Minibinder design against virulence-associated protein VapD from Sharpea azabuensis

Target sequence: MSRKYLNFDLDTKALQEWYPDGDWHNAYMDIRRYLEEHGFEHRQGSGYISRKNLNLLQATVIVQRMAREYLWLQPCLKELDVTNVGKTVSLNEAVSDAHDERMQEIMTSQKRRLK

Starting binder: SEPTFEELARALGVDDSEEAREFADILAAILEEAIREGSISPSEGRAIFRSAVRMFQRGEITEDDLGDLPEVLREN

Computed backbone of the complex, before any changes:
């Protein structure tokens, strides 16, 4: 069982037709609020990652409940995908390693030119 | 009237395999208990049943995944 990453894409023309309030942009905040209340954290764009490990069926139930709450969701949804998230590994140290080696290489090249 | 889980199972073709039939029976029992507890409505139960059976038939989930279902059903 892994963490789940949800990604969605809405049809803005459909939102203008189906979203019940005057500002259809609020649909994005409605989804964010719902998902953050139900075990997901917002990432960049329309991506959300589960705080805990979930299986696919658990994620499906959460999404289905959201669709029951927001009747505008189904007609406005272009895509809603779930992805299994593997182990997260930081690459910050790898970037630092490369930077340090590249700077050393540049300095060595410049030292040769001066001599 | 709205279909029973047994009627949904037949409509989804689970009788074609013993494994799919067993999955559907276990799932129905979990959902019936959740409905009895008031954790979900019958309508919610039917949507979950259809999705889960289709996912099972496509090999996307297994029977073992049903063990964690009651927890999410009870969350508000």
């Amino acid at each position: 069982m892994s963490r789940k990453y949800l990604n969605f894409d809405l049809d803005t023309k459909a939102l203008q037709e189906w979203y019940p309030d005057g500002d259809w942009h609020n649909a994005y905040m409605d989804i964010r609020r719902y998902l953050e209340e139900h075990g997901f954290e917002h990432r960049q764009g329309s991506g959300y990652i589960s705080r805990k490990n979930l299986n696919l069926l658990q994620a499906t139930v959460i999404v289905q409940r959201m669709a029951r709450e927001y009747l505008w969701l189904q007609p406005c949804l272009k895509e809603l995908d779930v992805t299994n998230v593997g182990k997260t590994v930081s690459l910050n140290e790898a970037v630092s390693d490369a930077h340090d080696e590249r700077m050393q290489e540049i300095m060595t090249s410049q030292k040769r030119r001066l001599k | 009237s709205e279909p029973t889980f047994e009627e949904l199972a037949r409509a989804l073709g689970v009788d074609d395999s013993e494994e799919a039939r067993e999955f559907a029976d276990i799932l129905a029992a979990i959902l019936e208990e959740a409905i009895r507890e008031g954790s979900i409505s019958p309508s919610e139960g039917r949507a979950i049943f259809r999705s889960a059976v289709r996912m099972f038939q496509r090999g996307e989930i297994t029977e073992d995944d049903l063990g964690d279902l009651p927890e999410v059903l009870r969350e508000n």

The site is a VapD helix running from L56 to R68, plus the loop before it. It offers a hydrophobic patch (L56, L57, V61, I62), polar groups (N55, Q58, T60, Q64) and two arginines (R65, R68). The 76-residue binder meets it mainly through helices 3 and 4. All structures and outcomes here are computed, with each effect judged from a predicted interface and nothing measured in a lab. Every mutation is in the binder.

1. A47G removes the methyl group from a helix 3 residue whose backbone hydrogen-bonds to target Q64. The mutation is computed to be favorable and enters the running best. Glycine keeps the same bond, so the contacts do not explain the gain, though a smaller residue may let the helices sit closer.

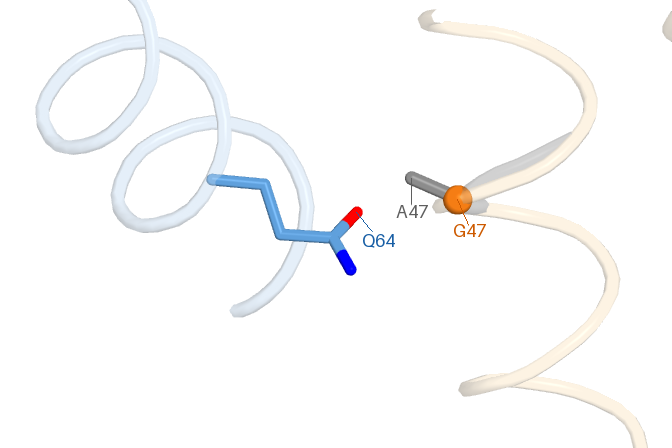
A47G beside target Q64, with the old side chain gray, the new one orange and target residues blue. Dashes in these pictures mark polar contacts in a single prediction; a bond that most other predictions lack is treated as absent in the text.

2. M55Q replaces a helix 3 methionine that rests against target L56 and T60. It is predicted to be tolerated, without gain, and M55 stays. Glutamine still touches L56 and hydrogen-bonds to T60, perhaps an even trade for the lost packing.

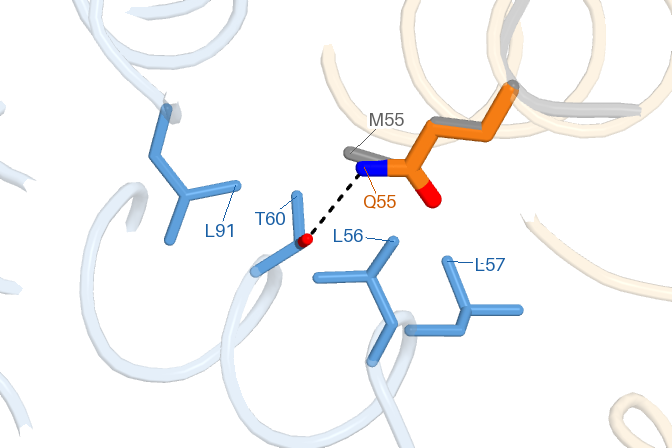
M55Q with target L56, L57, T60 and L91, the old binder overlaid on the new pose.

3. S43R changes a helix 3 serine that hydrogen-bonds to target R68. This variant is expected to be a weaker binder and is dropped. The arginine only grazes R68, and the likely costs are the missing bond and repulsion between like charges.

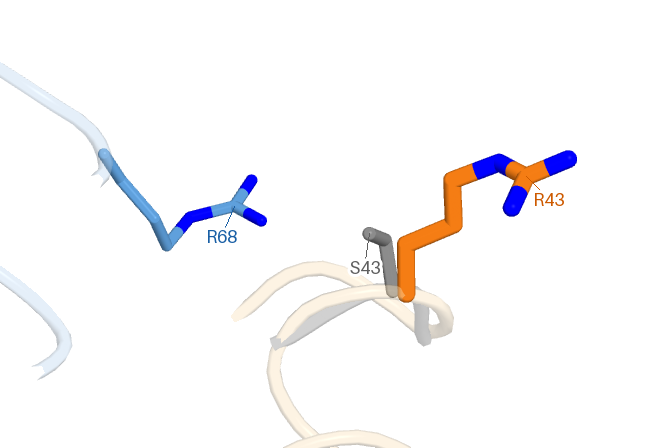
S43R beside target R68.

4. D65E lengthens a helix 4 aspartate that meets target N55 through packing and a backbone hydrogen bond. The computed effect is neutral, so D65 remains. Glutamate preserves both contacts and adds a bond to the backbone of target L56, with no evident benefit.

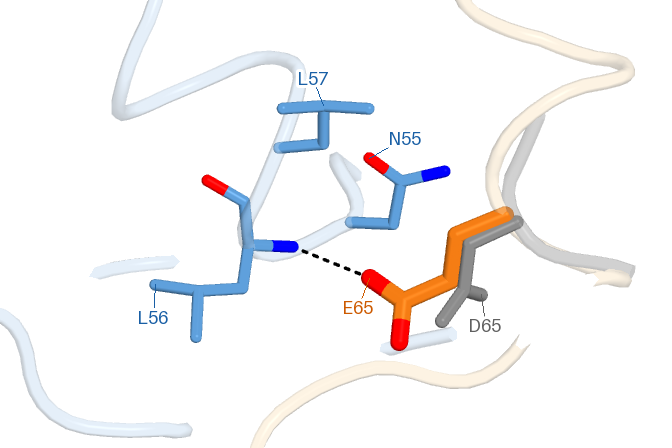
D65E with target N55, L56 and L57.

5. D68P puts proline in helix 4, where aspartate makes a backbone hydrogen bond to target Q58. Predicted to be advantageous, it joins A47G in the running best. Proline lies against Q58 instead of bonding to it. That packing, a stiffer backbone or the removal of a charge could account for the gain.

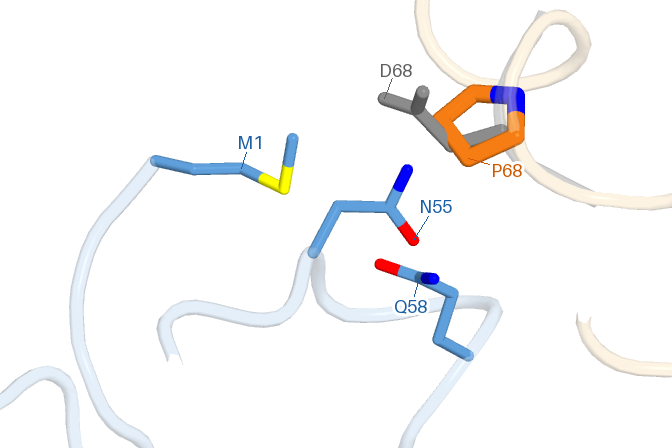
D68P with target M1, N55 and Q58.

6. L73Y enlarges a helix 4 leucine that touches target V61 and makes a backbone hydrogen bond to target R65. It is computed to be strongly unfavorable and is discarded. Tyrosine contacts both residues, but the bond disappears, binder S41 loses its bond to target R68, and binder A52 leaves target L57. The ring probably shifts the wider interface.

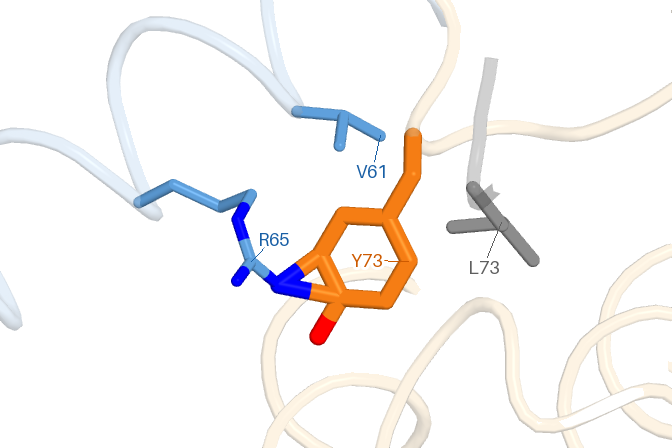
L73Y with target V61 and R65.

7. E44D shortens a helix 3 glutamate that lies against target R65 and R68 and forms a salt bridge with R65. The variant is expected to be a much weaker binder, and E44 stays. Aspartate retains the bridge and the R68 contact but loses the packing against R65, while binder L73 leaves target V61. Charge alone seems insufficient without glutamate's reach.

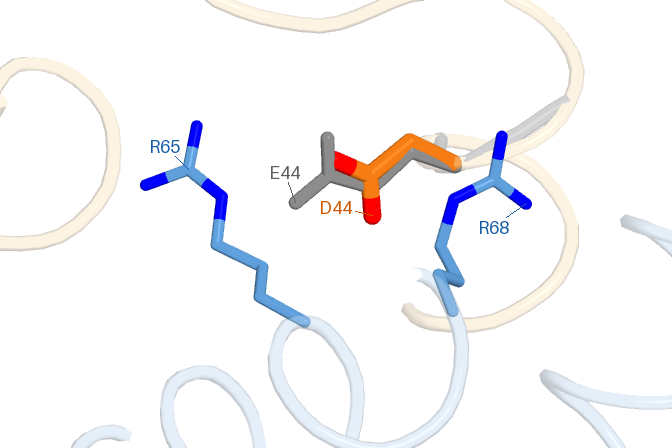
E44D with target R65 and R68, the old binder overlaid on the new pose.

8. N76H alters the binder's last residue, which only brushes target R65. The prediction is essentially unchanged, and N76 is retained. Histidine finds no steady contact, so there is probably little to gain or lose.

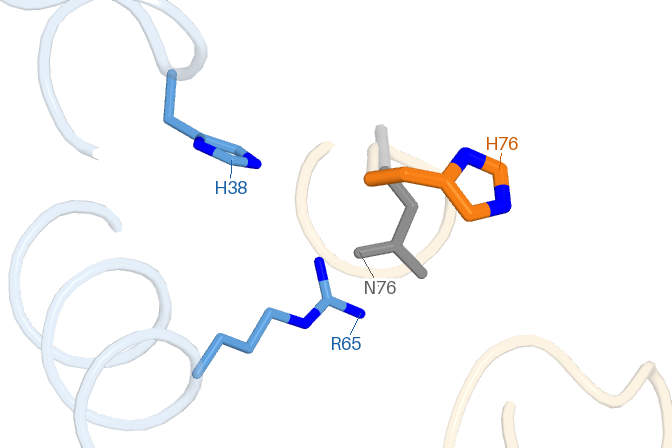
N76H with target H38 and R65.

9. I48Y places an aromatic ring in helix 3, where isoleucine sits against target V61. The mutation is predicted to be damaging and is not kept. Tyrosine touches target V61 and Q64 and hydrogen-bonds to R65, but binder E44 loses its packing against R65, as does binder L73 against V61. The added bulk appears to displace its neighbors.

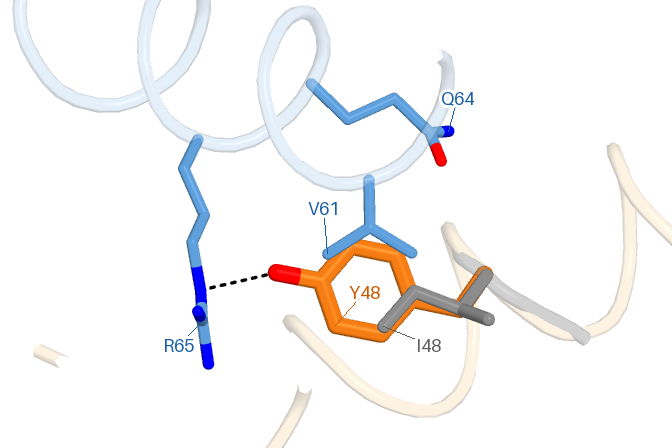
I48Y with target V61, Q64 and R65.

10. E44L swaps the glutamate that pairs with target R65 and touches R68 for a hydrophobic residue. This is computed to be unfavorable, leaving the running best unchanged. Leucine lies against target Q64, R65 and R68, but that packing apparently cannot replace the salt bridge.

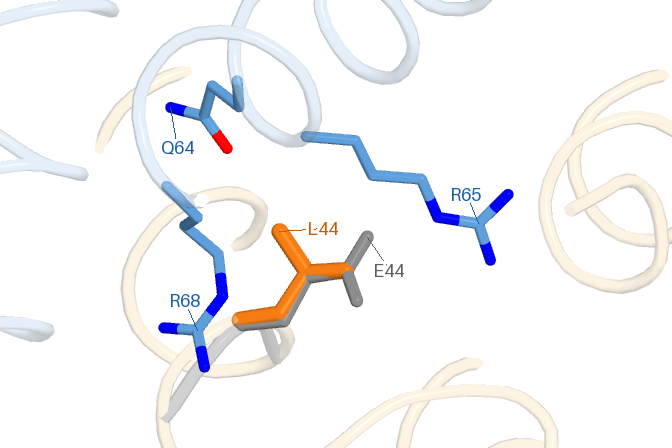
E44L with target Q64, R65 and R68, the old binder overlaid on the new pose.

11. L73A trims the leucine that contacts target V61 and has a backbone bond to R65. It is predicted to be severely damaging and is rejected. The variant cannot be placed reliably on the target, so its contacts are unknown. Leucine may be needed to fill space and hold helix 4 in position.

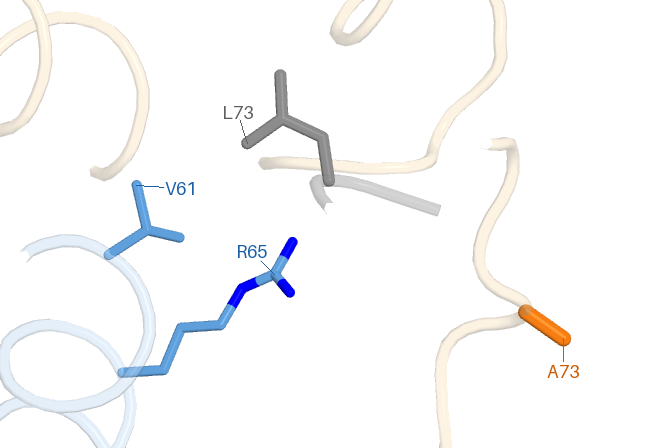
L73A with target V61 and R65, the variant overlaid on the earlier design's pose.

12. M55Q returns, now alongside D68P, with methionine still resting on target L56 and T60. Again the computed effect is neutral, and M55 stays. Glutamine touches L56 and bonds to T60 as before, suggesting that this spot accepts either a polar or a nonpolar tip.

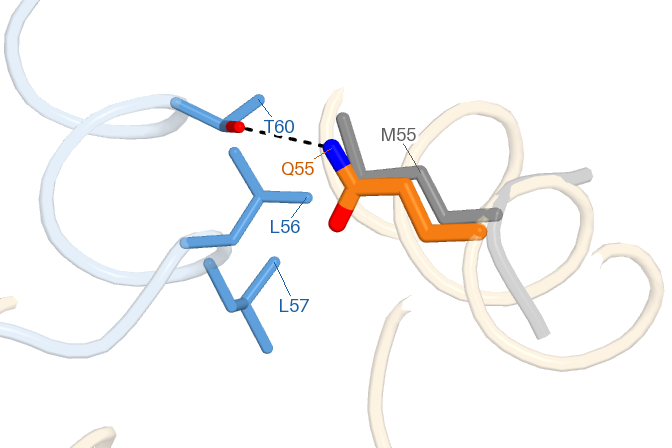
M55Q with target L56, L57 and T60.

13. D65Q lengthens and neutralizes the aspartate that contacts target N55. A weaker binder is expected, so D65 is kept. Glutamine makes the same contacts with target N55 and L56 as glutamate did, while binder L73 leaves target V61. The contrast suggests that the negative charge matters, although D65E was tried before D68P was present.

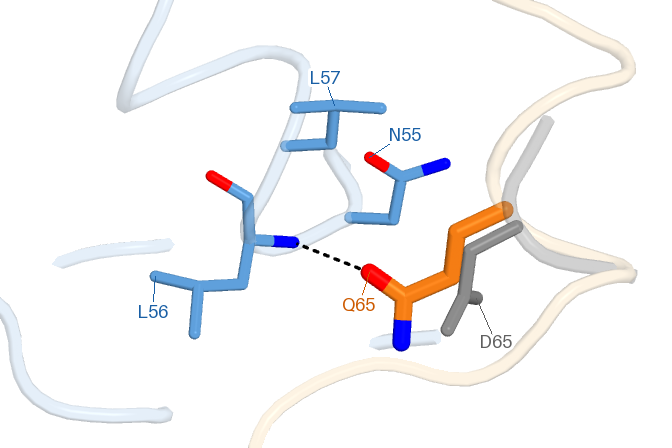
D65Q with target N55, L56 and L57.

14. V72F enlarges a helix 4 valine that, in the running best, touches target Q58 and has a backbone hydrogen bond to R65. The variant is expected to be a stronger binder and becomes the running best. Phenylalanine spans target Q58, V61 and I62. Covering this largely hydrophobic surface seems to outweigh losing that bond and the target contacts of binder P68 and L73.

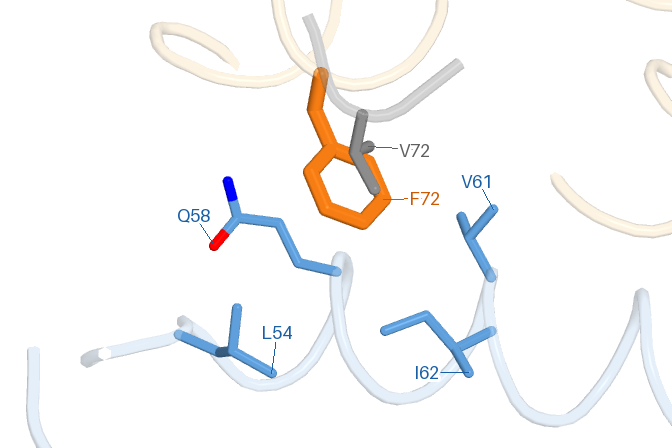
V72F with target L54, Q58, V61 and I62.

15. E18P changes a helix 2 glutamate with no steady target contact. It is predicted to be tolerated but brings no improvement and is left out. Proline is also away from the target, which probably explains the indifference.

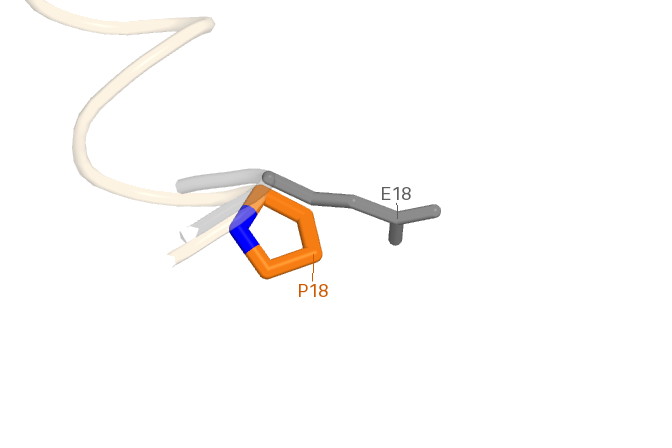
E18P, with no target residue near enough to draw.

16. E44Y replaces the glutamate that bridges to target R65 and lies against R68 with an aromatic residue. The result is computed to be strongly unfavorable, and E44 remains. Tyrosine touches target V61, R65 and R68 and hydrogen-bonds to the V61 backbone. The salt bridge is gone, and the ring's bulk may add to the cost.

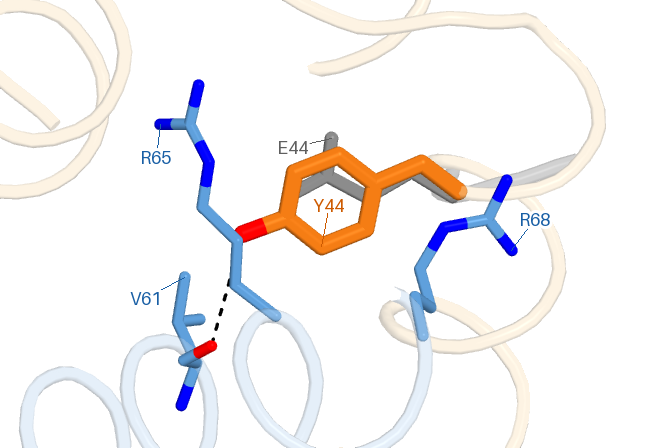
E44Y with target V61, R65 and R68.

The best design overall carries A47G, D68P and V72F. It is predicted to be a much stronger binder than the start, and its interface is modelled with confidence.

Final binder: SEPTFEELARALGVDDSEEAREFADILAAILEEAIREGSISPSEGRGIFRSAVRMFQRGEITEDDLGPLPEFLREN

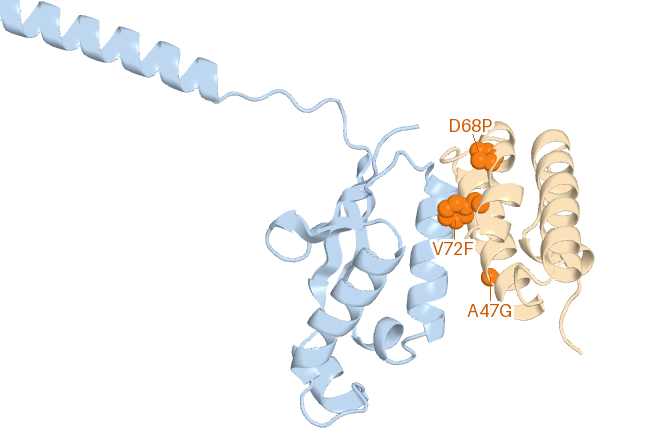
The final complex, with the target pale blue, the binder pale orange and side chains that differ from the start as orange spheres.

The predictions favor a binder that meets the target's arginines with well-fitted polar groups and covers its hydrophobic patch. In helix 3, they favor glutamate at 44 against target R65 and R68, serine at 43, glycine at 47 and isoleucine at 48. In helix 4, they favor an acid at 65, proline at 68, phenylalanine at 72 over target V61 and I62, and leucine at 73, though that position was varied only before V72F ended its direct contacts. Position 55 accepts methionine or glutamine. Binder S41 and S51 supply further hydrogen bonds, and A52, I61 and L69 cover target L56 and L57, but none of these five was varied.

The predictions disfavor arginine at 43, a shorter or uncharged residue at 44, glutamine at 65, tyrosine at 48 or 73, and alanine at 73. Several unfavorable mutations add contacts of their own, so a new side chain is best judged together with what it displaces.